The chemical problem at this site on the Chlamydiota tRNA-uridine aminocarboxypropyltransferase was one of mixed surfaces: leucines and alanines lay beside lysines on a helix, next to glycine-containing loops with polar backbone. A binder had to cover the greasy parts without stranding polar groups away from water.

The target sequence: MPSFPPTIILRHRKENLKKCSLRGLEERDDMLFFRYPIPDFGDIDFNKYVLLSLDGEELSEKDGDKGVVLIDGTWRYAQKMVENTTEFRDIPRRRLPEGYTTAYPRCQTECPDPEAGLASVEALYVAYSILGRDTTGILDNYHWKKAFLKKNAALLLGSGLA

The starting minibinder, 64 residues long: NLPLRMSPKEEKFYSPFLALVKEKLKKASGGERARILKRARRKAKVYLQLVRDDQEEEYRRRHQ

Co-folded model of the target and the binder:
Amino acid sequence: MPSFPPTIILRHRKENLKKCSLRGLEERDDMLFFRYPIPDFGDIDFNKYVLLSLDGEELSEKDGDKGVVLIDGTWRYAQKMVENTTEFRDIPRRRLPEGYTTAYPRCQTECPDPEAGLASVEALYVAYSILGRDTTGILDNYHWKKAFLKKNAALLLGSGLA
Amino acid sequence: NLPLRMSPKEEKFYSPFLALVKEKLKKASGGERARILKRARRKAKVYLQLVRDDQEEEYRRRHQ
């Protein structure tokens, strides 16, 4: 029996599911996918959750019994998705530690987004690693899996051991 | 312990990680030690496979 609530993923309705970095994870027992703007969360107890965000307290092993909410969308859309999803407004925000680098190619010659962060699947993997959770299968459909693991080896190996 | 046979490349890759695990185990007791070992073994399995995949790919390039 898992000792933590399932991961909640809110996906923007315009997302191309064939190109989404979270493609293939929809069948997992530990993950629940919802579509913005009108998600039906049912009886989920959001008091048991933290929200992955660019701001807030740094995510750590202290959050190990918490469920994770992940916004699957661009950072610009993600802010609006949180603002318009009332269930998410009071969830404590947690940011990932600095130093993780994306393997996702966002730009060929010049990157127009200087604040480019981790792909959704990369952020999820890092969060599970920090929280000491089994990361098996999370990157199985991610084209850049090997590059991501290599770029971040020192940080990933050292995370979540306590 | 991690009962793995390691090549020199694998040992170089893993040496800082194994030192970190050893340090954490010195400070831990009981169930905490078991948890640290379980988590460390999972991480080692991921990265050992990654290193071995790279070695196999290099071998194929040299012999094709």

Every structure and binding verdict here was a prediction from a modelled interface, not a measurement. Each mutant was built on and compared with the reference, meaning the best design so far.

## Mutant 1: F13D and D54L

The takeaway for F13D with D54L was that predicted binding deteriorated sharply. F13, on binder helix 1, had no steady partner, while D54, on helix 2, had formed a salt bridge with target K150. Leucine could not keep that bridge, but the mutant gave no reliable pose to apportion the blame.

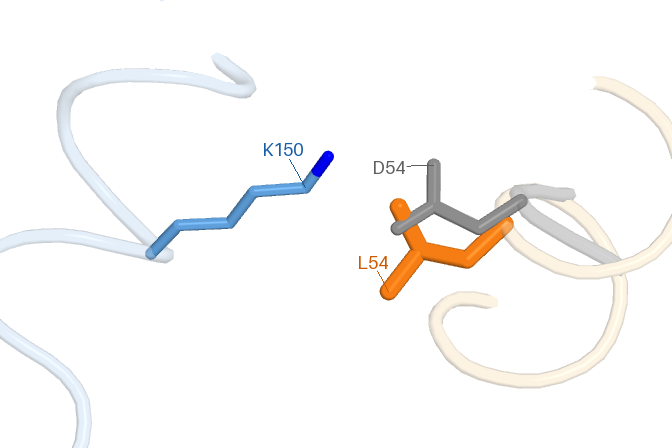
D54L overlaid on the earlier pose near target K150, with the old side chain gray, the new one orange and the target blue. Only one of the repeated predictions is pictured each time, with dashes for its possible hydrogen bonds; a bond that most other predictions lack is treated as absent in the text.

## Mutant 2: Y47D and L50F

The Y47D and L50F mutant was modelled as a far weaker binder, with no trustworthy placement. On helix 2, Y47 had covered target L149, A153 and L157, and L50 had rested against target K146 and K150. Putting a carboxylate on that greasy patch was probably costly, though the bulkier F50 may have contributed.

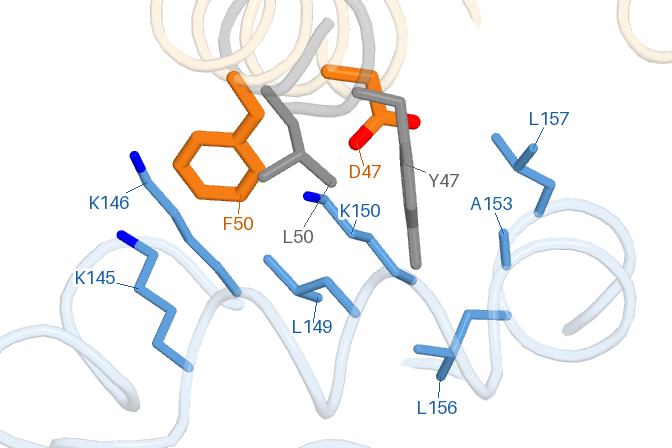
Y47D and L50F overlaid on the earlier pose, beside target K146, L149, K150, A153 and L157.

## Mutant 3: F13D

For predicted binding, F13D alone was harmful. Neither side chain held a steady target contact, but binder Y47 lost its hydrogen bond to the backbone of target L149, suggesting an indirect effect.

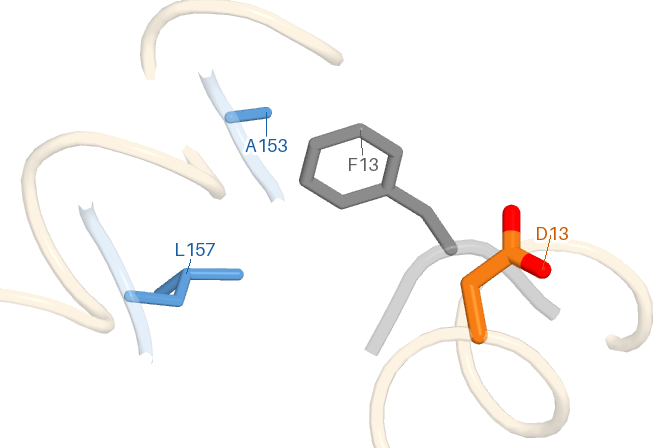
F13D with target A153 and L157.

## Mutant 4: F13D and Y47F

The modelled complex suggested that F13D with Y47F tightened binding, and this pair became the reference. F47 lacked the hydroxyl for the backbone hydrogen bond, but kept the packing against target L149, A153 and L157 and added L156. D13 still had no steady partner. Since F13D alone had hurt, the credit went to Y47F in this background, plausibly because a fully nonpolar ring suited the leucine-rich patch.

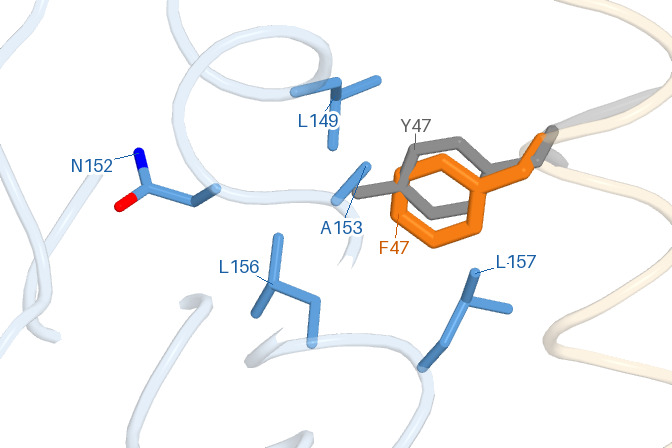
Y47F with target L149, A153, L156 and L157.

## Mutant 5: F17Y and D53E

Taking on F17Y and D53E brought a large predicted loss and left the pose uncertain. F17, on helix 1, had leaned on target L157, whereas D53, on helix 2, had no lasting contact. A hydroxyl facing leucine was the likelier culprit.

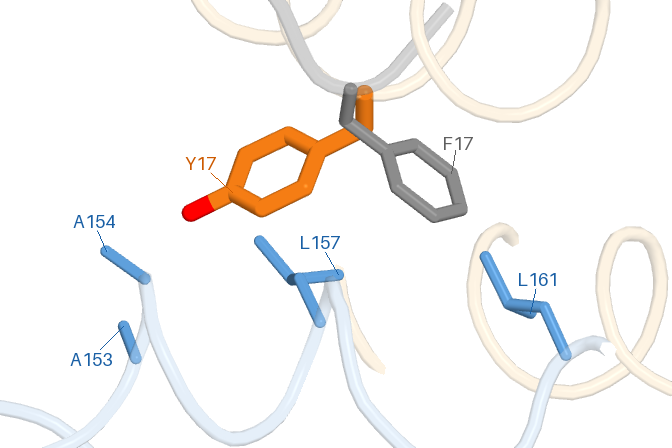
F17Y overlaid on the earlier pose, near target A153, A154, L157 and L161.

## Mutant 6: I36M and D54E

The verdict on I36M with D54E was that predicted binding declined. On helix 2, I36 had only grazed target L161, and M36 reached target A162. E54 kept the bridge to target K150. However, binder R39 lost its hydrogen bond to the backbone of target G160, which may have outweighed the added packing.

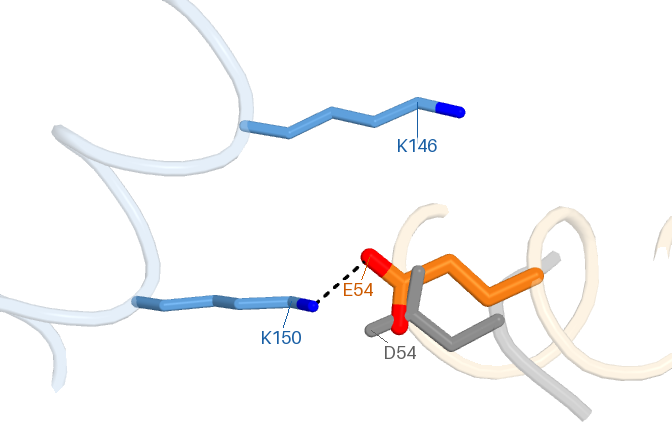
D54E with target K146 and K150.

## Mutant 7: F47E and E57I

With F47E and E57I, the binder looked far weaker in the model and had no dependable pose. One swap put a charge where the ring had covered target L149, A153, L156 and L157. The other removed a helix 2 salt bridge to target K146. Either could have done the damage.

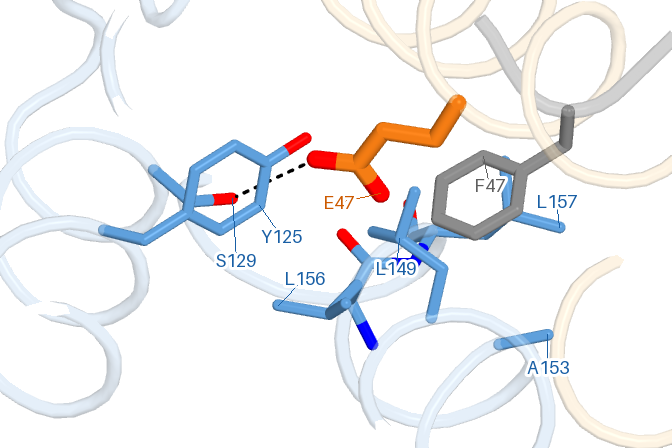
F47E with target L149, A153, L156 and L157.

## Mutant 8: F17I and L20Q

F17I with L20Q was very harmful to predicted binding, and no convincing complex emerged. F17 had touched target L157, and its helix 1 neighbour L20 had sat against target G158 and L161. A shorter side chain and a polar amide presumably covered this nonpolar stretch poorly.

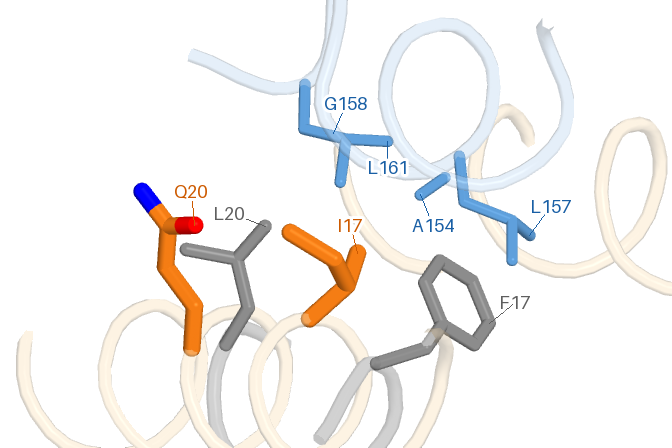
F17I and L20Q with target A154, L157, G158 and L161.

## Mutant 9: A40I

The model suggested that A40I left binding about the same, so it was not kept. A40, on helix 2, had brushed target L161, and isoleucine found no steady partner. Changes elsewhere apparently cancelled out: binder F17 gained target L161, for example, while binder L20 lost target G158.

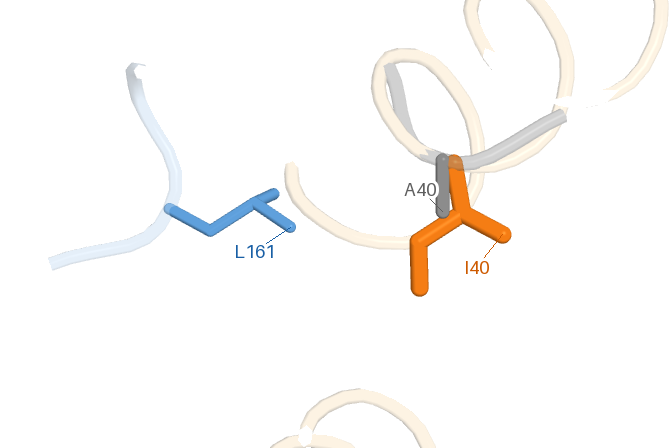
A40I with target L161.

## Mutant 10: F47L and E57D

Adopting F47L and E57D meant a steep predicted loss, with no reliable pose. Leucine offered the target's leucine patch less surface than the ring had, and aspartate had less reach toward target K146. Preserving chemical class was not enough, perhaps because size mattered at one or both positions.

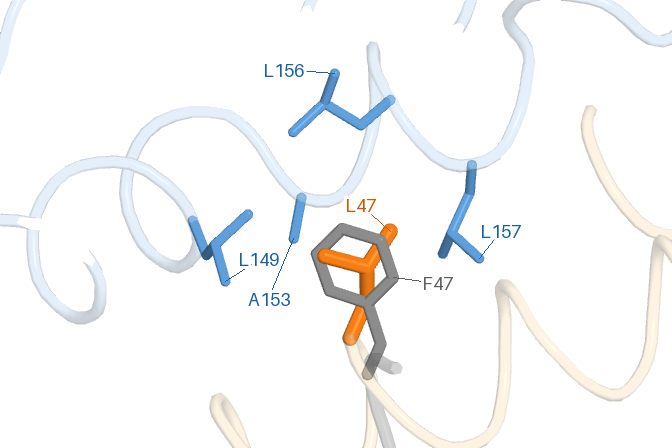
F47L with target L149, A153, L156 and L157.

## Mutant 11: R39K

For R39K, the upshot was weaker predicted binding. From helix 2, arginine had hydrogen-bonded to the backbones of target G132, G160 and A162 and lain against G132 and L161. Lysine kept only the G132 packing. Its lone amine apparently could not span both target loops as the broad guanidinium group had.

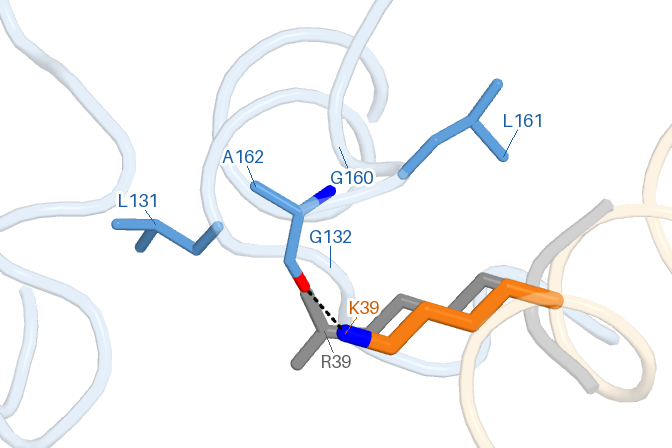
R39K with target G132, G160, L161 and A162.

## Mutant 12: E10Q

The E10Q mutant was modelled as a far stronger binder and became the reference. This helix 1 position had no steady target contact before or after. Elsewhere, binder D13 gained target A154, and binder F17 and K24 made new contacts with target L161, while binder L20, R35 and R39 lost some of theirs. Removing a charge may have let the helix resettle, but the contacts did not explain so large a gain.

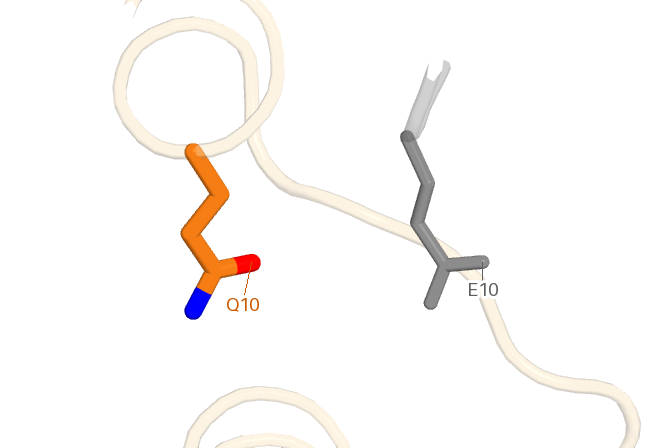
E10Q, with the old binder overlaid on the new pose and no target residue near enough to draw.

## Mutant 13: R35K

R35K was inconsequential for predicted binding and was dropped. R35, on helix 2, had already lost its hold on target A162, and lysine formed nothing new, so there seemed little at stake.

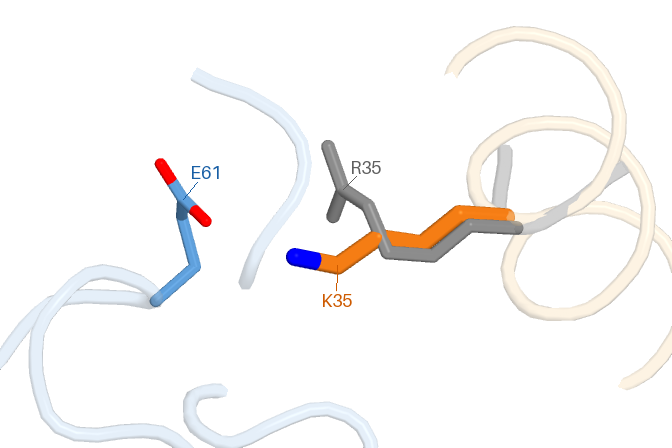
R35K with target E61.

## Mutant 14: L50G and D53N

The modelled complex indicated that L50G with D53N loosened binding. Glycine gave up the leucine's packing against target L149 and K150, and binder V46 and D54 also lost contacts. Position 53 skimmed target K146 either way. Lost packing and glycine's poor helix propensity were plausible causes, though neither swap was isolated.

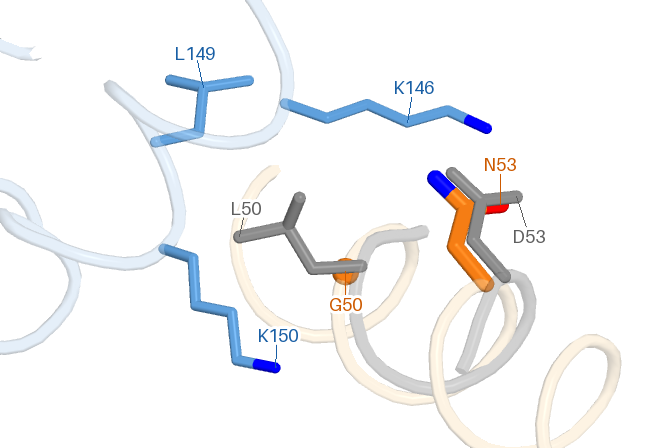
L50G and D53N with target K146, L149 and K150.

## Mutant 15: E32K and D54L

Taking on E32K and D54L improved predicted binding, making this the reference. On helix 2, K32 just reached target A162, where E32 had no steady contact. L54 surrendered salt bridges to target K146 and K150 and only grazed those lysines. Meanwhile, binder L20 regained target G158, and binder R39 regained its hydrogen bond to target G160. D54L had deepened the predicted loss in mutant 1, so either its effect depended on context or E32K compensated.

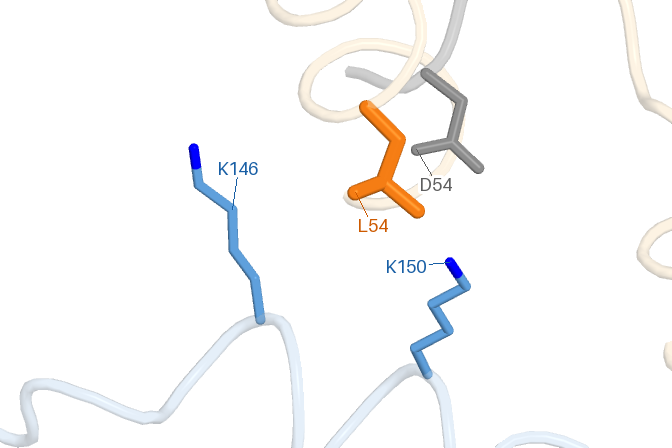
D54L with target K146 and K150.

## Mutant 16: L20F

The takeaway for L20F was a severe drop in predicted binding, without a credible pose. Leucine had fitted against target G158 and L161, and a rigid ring was probably too large so close to the target backbone.

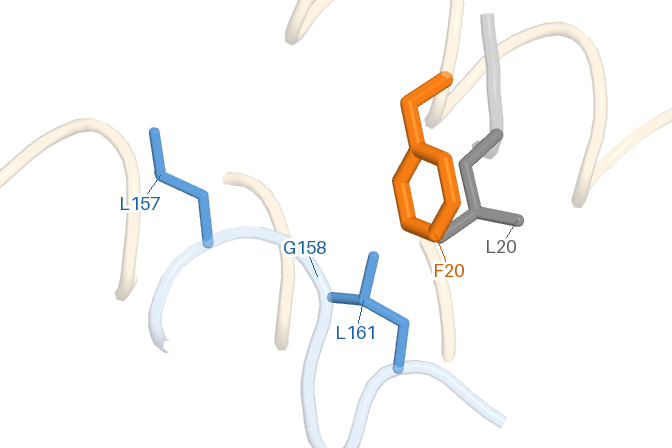
L20F with target L157, G158 and L161.

## Mutant 17: R39K and D53N

The R39K and D53N mutant appeared far weaker in the model and could not be placed reliably. R39 had contacted target G132, G160 and L161, while D53 had merely brushed target K146. R39K had already hurt alone, but the steeper fall could have reflected D53N or the changed background.

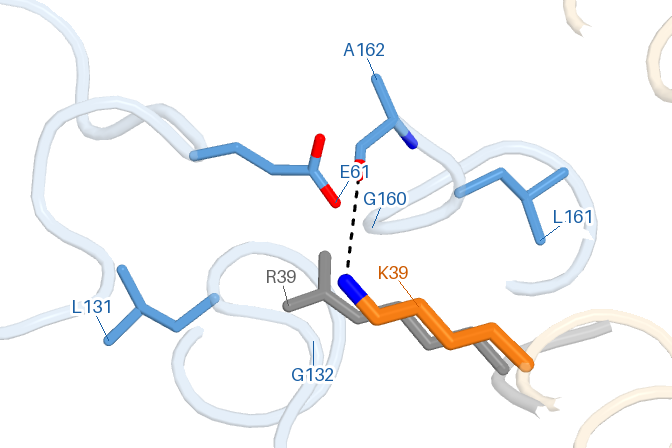
R39K with target L131, G132, G160, L161 and A162.

## Mutant 18: D53E

D53E made no real difference to predicted binding, and the reference stood. The longer glutamate turned a glancing touch on target K146 into packing, but formed no salt bridge.

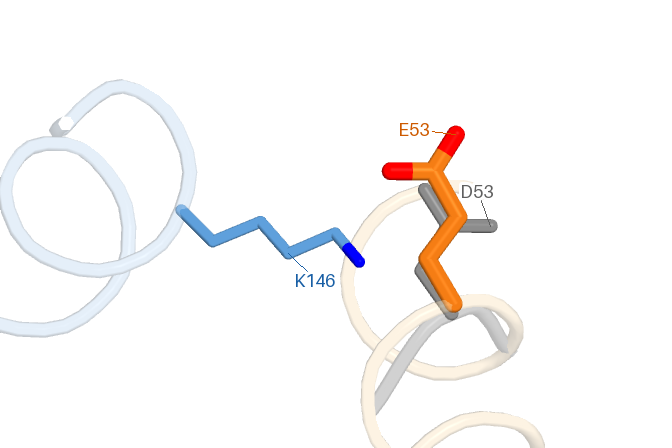
D53E with target K146.

## What the predictions favored

The best design was mutant 15, which carried E10Q, F13D, E32K, Y47F and D54L. It had a confidently modelled interface and was predicted to bind far better than the start.

Its sequence: NLPLRMSPKQEKDYSPFLALVKEKLKKASGGKRARILKRARRKAKVFLQLVRDLQEEEYRRRHQ

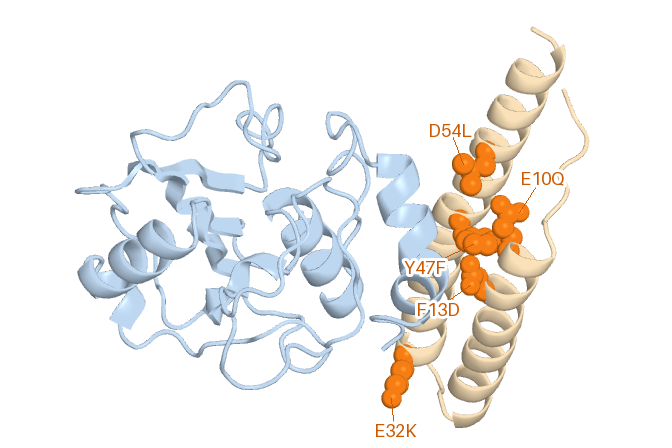
The final complex, with the target pale blue, the binder pale orange and side chains changed from the start as orange spheres.

The predictions favored a well-fitted nonpolar core. Binder F47 covered target A153 and L157, binder Y14 and F17 also met L157, and binder L20 lay against target G158 and L161. Phenylalanine did better than tyrosine at binder position 47, while leucine did far better than phenylalanine at 20. Binder L50 extended the core over target K146, L149 and K150.

Around that core, long polar side chains held the target's backbone and charges. Arginine was favored over lysine at binder position 39, between the target loops. Binder K43 hydrogen-bonded to target S129, L156 and S159, and binder K24 and R42 to loop backbone, though none of these was varied. Binder E57 paired with target K146 but was never swapped alone. Away from direct contact, glutamine was strongly favored over glutamate at binder position 10, while positions 35, 40 and 53 tolerated the single swaps tried.

The predictions argued against extra bulk at binder position 20 and lysine at 39. With less certainty, because the swaps came in pairs, they also disfavored a charge or a smaller side chain at 47, added polarity at 17 or 20, and glycine at 50.